Side chains at a nanobody interface with mycothiol acetyltransferase

Target, mycothiol acetyltransferase: MSAEALPTVTVRPVRDVDAEALGRVHAKCWHETYDHLISTATLEAVSPKRLAELWTHWASQGEEYRMSAALVDGEIVGFVGSGPARDDNPPAERELYFIYLLDAWHGTGIGQRLFEAAVAAGERCYLWVAEDNPRAHRFYARNGFTLDGASQQEPFLGETIKEVRFVR

Starting nanobody: QLQLVESGGGLVQPGGSLRLSCEASGFLSSNDSSYWYRQAPGKQRELVAFIKPRDRINYADSVKGRFTISRDNAKNTVYLQMNSLRPEDTAIYYCVTVKYSGDLSEIYWGKGTPVTVSS

Folding the sequences together gives this model.
């Protein structure tokens, strides 16, 4: 029973040896997050191997990028990335690129630890999030973000997702 | 799937110049990151230069002042202008692009273009 022993939770910077596990977890998080917004066929076209190549790339980037993984008993269960703003005329200089946690670990405080690894207390930051993702919206509101009125249609493997922008 | 095709390599004398081009089969935007890597025979691949969103540019120390990376998004092309070439610049040069689409990021590699600097 979980009451007898609590799992060991670690949040740490991503390393290149994490890339294959991150590729698999990233793909699974997309399935869990977007299965109501995009077709199963589109999601299944996502390659964990191509995502692992991306994570090898992120692991090689400098300190301006904050890329961290969450591990439970040594297994990666989530990840976060932030870095320099990518949009022209951004509302802040730091952008939260992504934060994902496998569904099984939601509501455990791990998401908050991931967020804090990517965005410092009091640091201005912005992000784009799917309009139809109320859990994420509540999470960002708790962390001081507010909608600034910007929206966009974001391509995703031949489909589109409407995103809205949060700023703090 | 985006394809990257490098061109402009070849044989050049020391002190000469070459301009490498990397043409993408799809649209590039200012929000994408592009890199030039090179790999000499028997050596590890090394970063040469990058251009990142909002035109953040950097170079390896070994090429700083001699090489210039640029891009022309209207032509979906990234360039590497290589001046004052040296024999140690001899390598296969690879173009790499990380394309951002929301939280989707995908990395693509070109097949490479050889550059030989010799007298």
């Amino acid at each position: 029973m979980s009451a007898e022993a609590l799992p060991t939770v670690t949040v740490r910077p991503v390393r290149d040896v994490d890339a294959e596990a991150l590729g698999r977890v990233h793909a699974k998080c997309w399935h869990e997050t977007y299965d109501h917004l995009i077709s199963t066929a589109t999601l299944e076209a996502v390659s964990p191997k191509r995502l692992a190549e991306l994570w090898t790339h992120w692991a090689s980037q400098g300190e301006e990028y904050r890329m961290s993984a969450a591990l439970v008993d040594g297994e990666i269960v989530g990840f976060v990335g932030s870095g320099p703003a990518r949009d022209d005329n951004p509302p802040a200089e730091r952008e939260l690129y992504f934060i994902y946690l496998l569904d099984a670990w939601h509501g455990t405080g791990i998401g908050q630890r991931l967020f804090e690894a990517a965005v410092a207390a009091g640091e201005r930051c912005y992000l784009w999030v799917a309009e139809d993702n109320p859990r994420a919206h509540r999470f960002y509101a708790r962390n001081g973000f507010t909608l600034d009125g910007a929206s966009q249609q974001e391509p995703f493997l031949g489909e589109t997702i409407k995103e809205v922008r949060f700023v703090r | 799937q985006l394809q990257l095709v490098e061109s402009g390599g070849g044989l050049v004398q020391p002190g000469g110049s070459l301009r490498l081009s990397c043409e993408a089969s799809g649209f590039l935007s200012s929000n994408d990151s592009s890199y030039w890597y090179r790999q000499a025979p028997g050596k590890q691949r090394e970063l040469v230069a990058f251009i990142k969103p909002r035109d953040r540019i950097n170079y390896a120390d070994s090429v700083k002042g001699r090489f210039t990376i640029s891009r022309d998004n209207a032509k979906n092309t990234v360039y590497l202008q290589m001046n004052s070439l040296r024999p140690e610049d001899t390598a296969i040069y690879y173009c790499v692009t990380v394309k951002y689409s929301g939280d989707l990021s995908e990395i693509y590699w070109g097949k490479g273009t050889p550059v030989t600097v010799s007298s």

The site included a helical face (target W30, Y34, R50, L54, H57), acid-rich loops (E64, D87, D88, E93) and strands bearing E95, E154, F156 and E163. The binder's CDR2 met the loops, while CDR3 spanned the helices and strands. Numbering runs sequentially along each chain and follows no antibody scheme. Every structure and binding outcome here was computed, not measured.

The first step, N31R/D103S, raised computed binding and was carried forward. In CDR1, N31 had only grazed the target, whereas arginine formed salt bridges with target D87 and E95, despite lying near R86. In CDR3, position 103 traded a hydrogen bond to target Y100 for bonds to Y34 and E163. Both substitutions plausibly suited an acidic surface, but their effects were not separated.

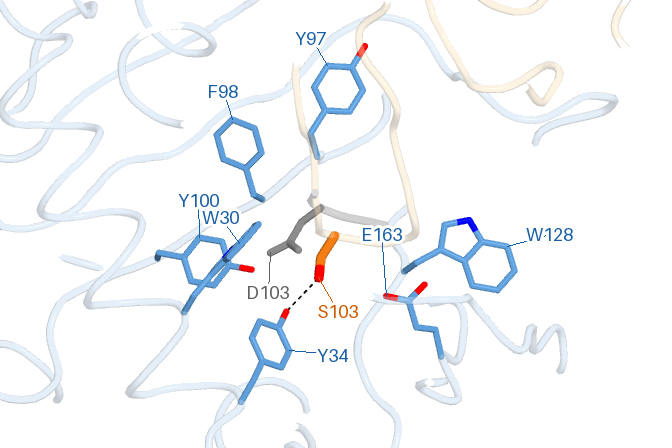
D103S is shown with the old side chain gray, the new one orange, and target residues including Y34, Y100 and E163 blue. Only one of the repeated predictions is pictured each time, with dashes for its possible hydrogen bonds; the text goes by what most predictions agree on, which may be fewer bonds.

With R54F in CDR2, the design was expected to be a much weaker binder. Arginine had rested on target P90 and paired with E93. Phenylalanine lay against target R86, D87 and D88 instead, and binder E106 lost its salt bridge to target R50. Aromatic packing apparently could not replace the charge pairing.

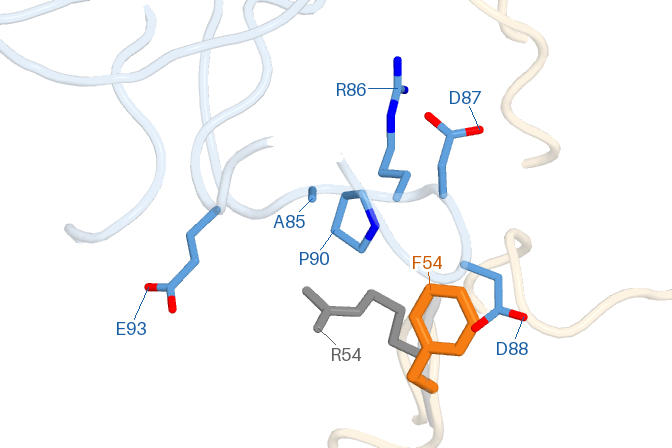
R54F is shown with target R86, D87, P90 and E93.

G102H/S103D left computed binding about level and was not kept. Where glycine had made little contact, histidine hydrogen-bonded to target Y34 and E163, the former partners of binder S103, while the restored aspartate returned to target Y100. One position may have compensated for the other.

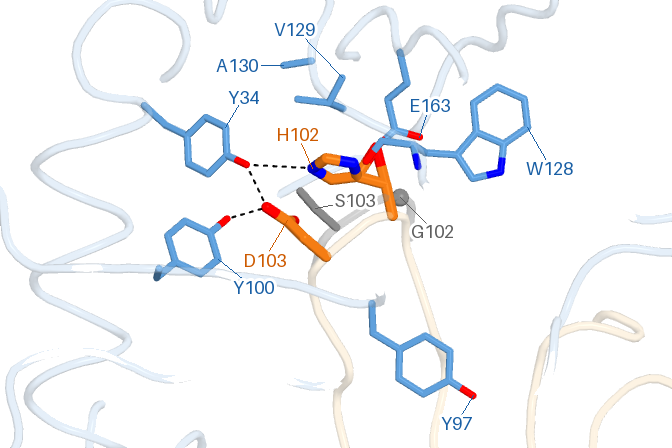
G102H/S103D appears beside target Y34, Y100 and E163.

The CDR2 pair P53E/R56N was predicted to be harmful. Glutamate stayed against target R86 and added a hydrogen bond to Y65, but asparagine gave up all of arginine's hold on target E64, Y65 and P84. The lost salt bridge to E64 was a likely cause, though neither substitution was tried alone.

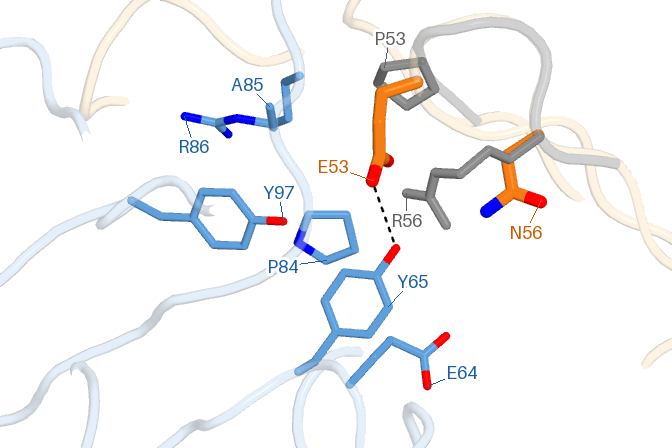
P53E/R56N is drawn with target E64, Y65, P84 and R86.

For R31D, computed binding went down sharply. The variant could not be placed reliably on the target, so its contacts were unknown. An acid facing target D87 and E95, where arginine had formed salt bridges, would presumably be repelled.

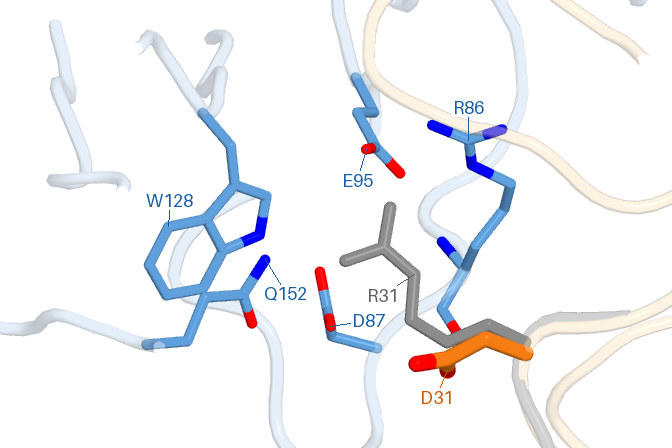
R31D is overlaid on the earlier design's pose, near target R86, D87 and E95.

I107D, in CDR3, was expected to give a weaker binder. Isoleucine had lain along target E53, L54 and H57. Aspartate gained a salt bridge to target R50 and a hydrogen bond to H57, but brought its charge close to E53, and CDR2 lost its hydrogen bonds to target Y65. Repulsion and poorer nonpolar packing may have outweighed the gains.

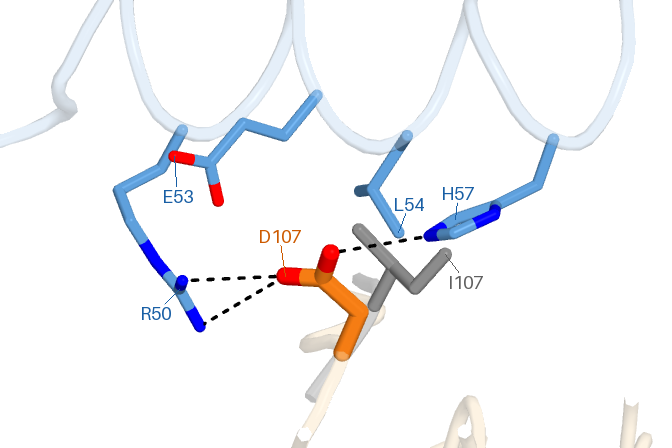
I107D is shown with target R50, E53, L54 and H57.

S105V was predicted to be harmless, though no improvement, and serine stayed. Valine turned a glancing contact into packing against target L54 and W58, while binder S101 and I107 lost hydrogen bonds to target E154 and R50, respectively. These changes seemed to cancel.

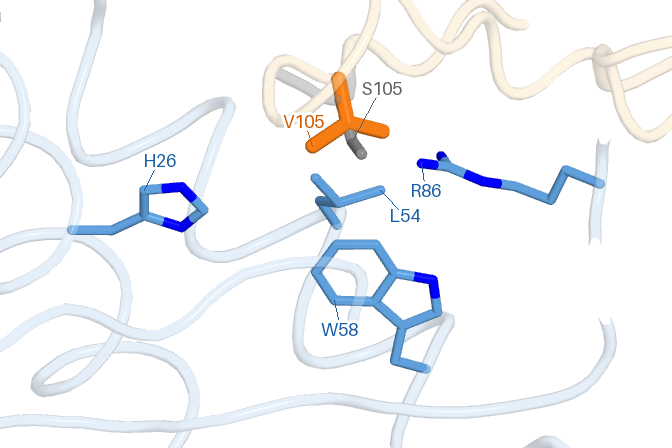
S105V appears with target L54 and W58.

Y35F, in CDR1, made little difference to computed binding and was set aside. The ring still leaned on target H57 without the hydroxyl's hydrogen bond, suggesting that this bond added little.

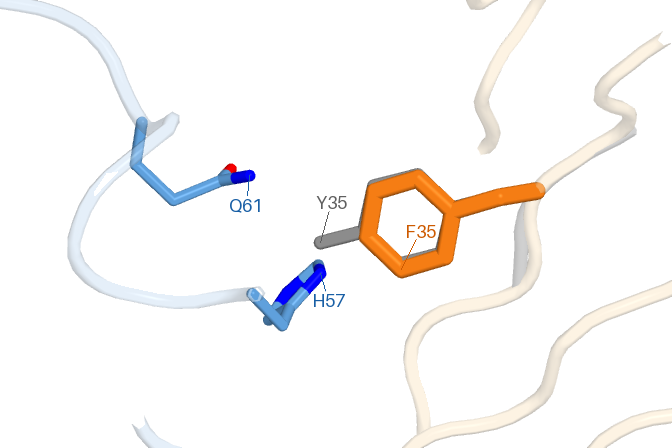
Y35F is drawn beside target H57 and Q61.

With E106L, computed binding went up, giving a new best design so far. Glutamate had formed a salt bridge with target R50, whereas leucine settled among V46, R50, F156 and L157. Binder S101 also exchanged its hydrogen bonds for contact with target F156. Covering this largely nonpolar patch was probably worth more than the polar bonds, for which water competes.

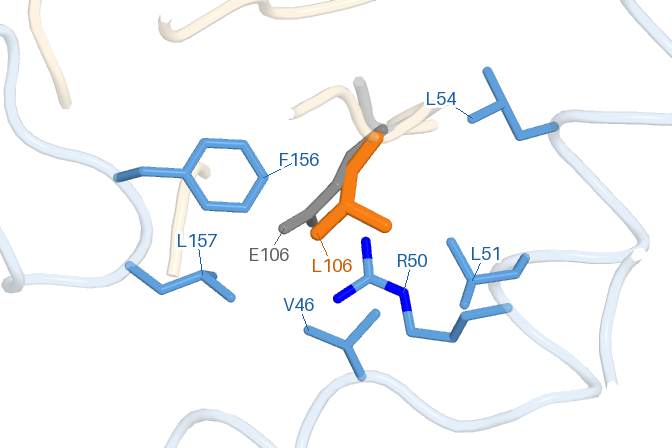
E106L is shown among target V46, R50, F156 and L157.

The next step, S101H/L106E, was predicted to be harmful. Histidine kept the contact with target F156 and added a hydrogen bond to the backbone of P155. The returning glutamate touched only target F156 and did not recover its salt bridge, so uncovering the nonpolar patch was the likely cost.

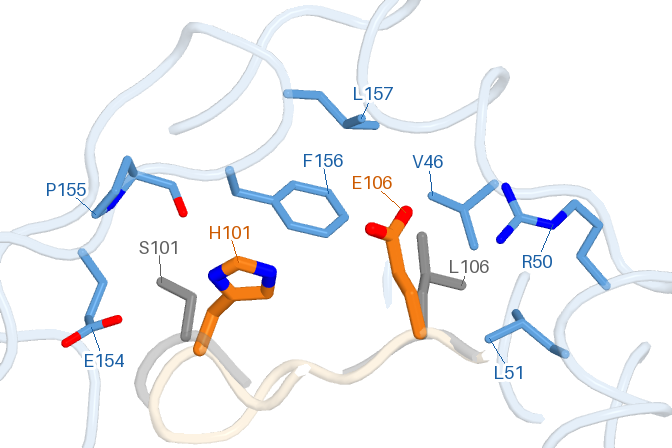
S101H/L106E appears with target V46, P155, F156 and L157.

R54K/S105P lowered computed binding. Lysine kept the positive charge but lost arginine's salt bridge to target E93 and only brushed P90. Proline packed against target L54 and F98, where serine had made little contact. The shorter reach of lysine, the backbone restriction of proline, or both could have been responsible.

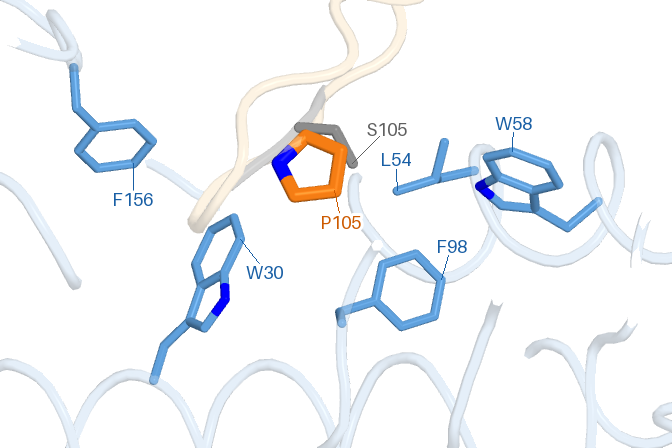
S105P is drawn with target W30, L54 and F98.

The G102E variant was expected to be a weaker binder. Unlike glycine, glutamate packed against target W128 and hydrogen-bonded to Q152, but it sat near the acids E95 and E163. Neighbouring binder residues also lost contact with target Y34 and F156. Since histidine had been tolerated here in a paired substitution, charge seemed a better explanation than size.

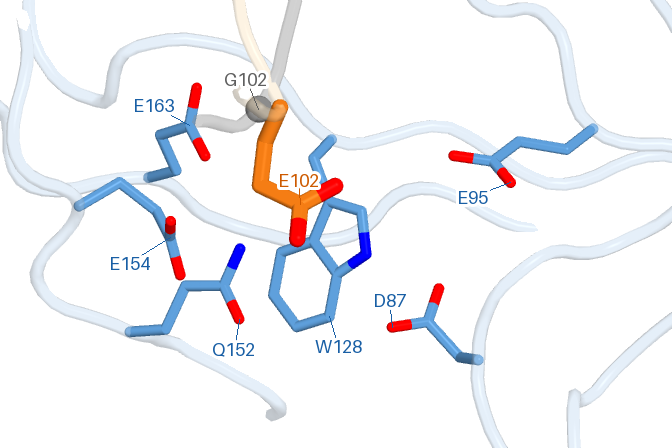
G102E is shown with target E95, W128, Q152 and E163.

S101H alone was predicted to be helpful and joined the best design so far. Like serine, histidine lay against target F156, but it also hydrogen-bonded to the backbone of P155, and binder Y100 gained contacts with target Q152 and E154. This pointed to L106E as the harmful half of the earlier pair.

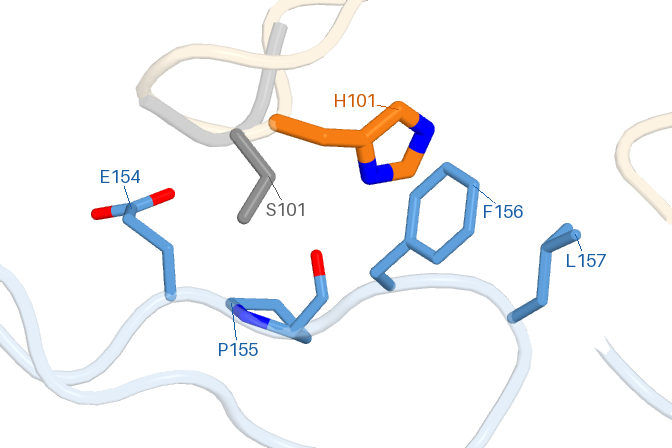
S101H appears beside target E154, P155 and F156.

After G102D, computed binding fell steeply. Aspartate reached target W128 and Q152 as glutamate had, again placing negative charge near E95 and E163, and binder Y100 lost its hydrogen bond to target Q152. That both acids fared worse than glycine supported repulsion as the cause.

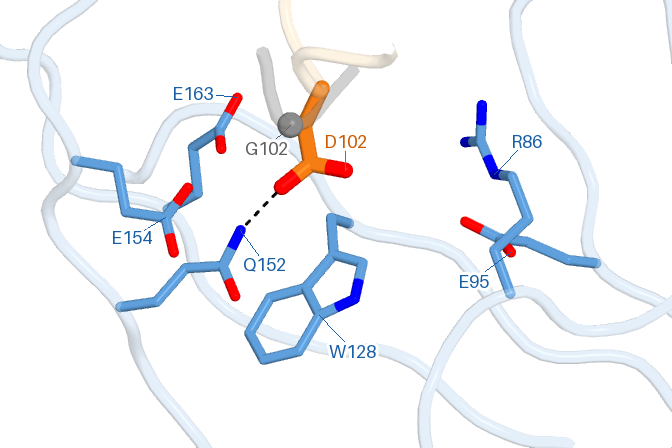
G102D is drawn with target E95, W128, Q152 and E163.

L104I was predicted to be neutral and was not adopted. Both isomers packed against target W30 and F156, with isoleucine touching L51 in place of Y34. This aromatic pocket apparently accepted either shape.

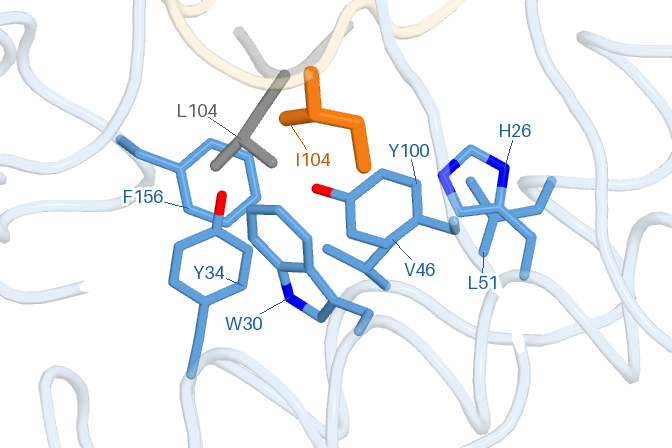
L104I is shown among target W30, Y34, L51 and F156.

H101N/L104V was expected to make a weaker binder. Asparagine lost histidine's grip on target P155 and F156, and the smaller valine no longer reached target Y34. Binder L106 also came away from target F156 and L157. The loop seemed to fit more loosely, though neither substitution could be singled out.

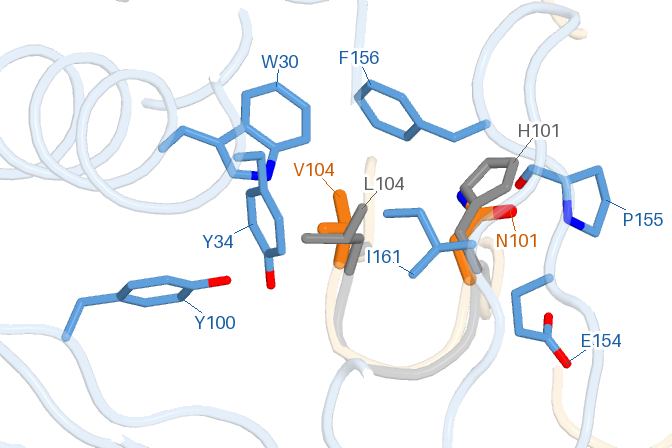
H101N/L104V appears with target W30, Y34, P155 and F156.

L104Y/S105V was predicted to be very harmful. Tyrosine touched target W30, Y34 and F156 just as leucine had, and valine added packing on L54 and W58. Binder Q1 lost its bond to target R50, and binder L106 its contact with target L157, but the contacts hardly explained so large a drop. Because S105V had been harmless in an earlier design, the bulkier, more polar tyrosine was the likelier cause.

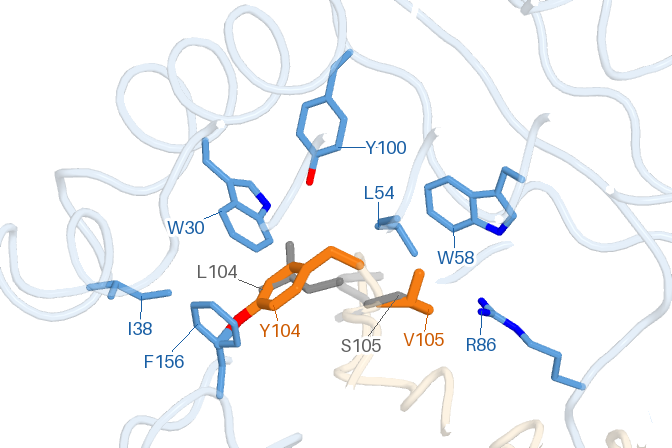
L104Y/S105V is drawn with target W30, L54, W58 and F156.

With V98N, computed binding was essentially unchanged, and valine was retained. Valine had rested against target H57, which asparagine only skimmed, so that contact probably contributed little.

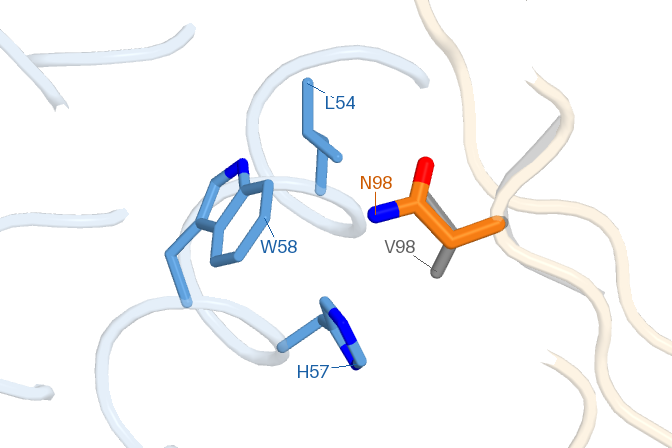
V98N is shown near target L54, H57 and W58.

The best design overall carried N31R/S101H/D103S/E106L and was expected to be a much stronger binder than the start, with a confidently modelled interface.

Final nanobody: QLQLVESGGGLVQPGGSLRLSCEASGFLSSRDSSYWYRQAPGKQRELVAFIKPRDRINYADSVKGRFTISRDNAKNTVYLQMNSLRPEDTAIYYCVTVKYHGSLSLIYWGKGTPVTVSS

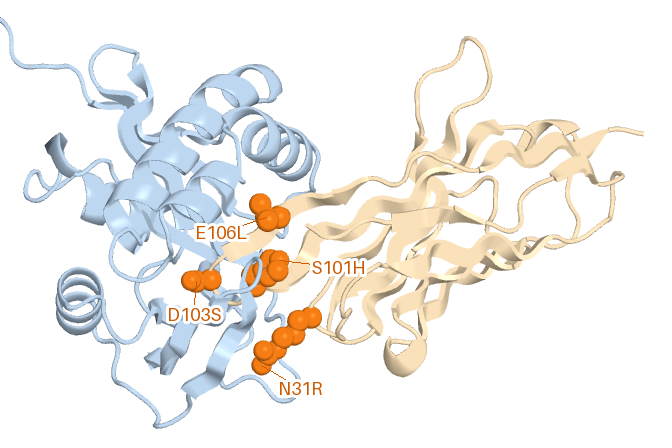
The whole final complex is shown with the target pale blue, the binder pale orange, and side chains that differ from the start as orange spheres.

Taken together, the predictions favored long, positive side chains facing the target's acids. In the final model, binder R31 paired with target D87 and E154, binder R54 with target E93, and binder K52 and R56 with target E64. In CDR3 they favored aliphatic side chains: leucine or isoleucine at 104 against target W30 and F156, leucine at 106 over target V46, F156 and L157, and isoleucine at 107 along target L54 and H57. Histidine at binder 101 suited the edge formed by target P155 and F156, with glycine at 102 and serine at 103 beside it.

Binder positions 35, 98 and 105 tolerated phenylalanine, asparagine and valine, respectively. The predictions disfavored acids at binder 31, 102, 106 and 107, and phenylalanine at 54. Less certainly, because the evidence came from paired substitutions, they also disfavored shortening the arginines at 54 and 56, or making the side chain at 104 smaller or bulkier than leucine.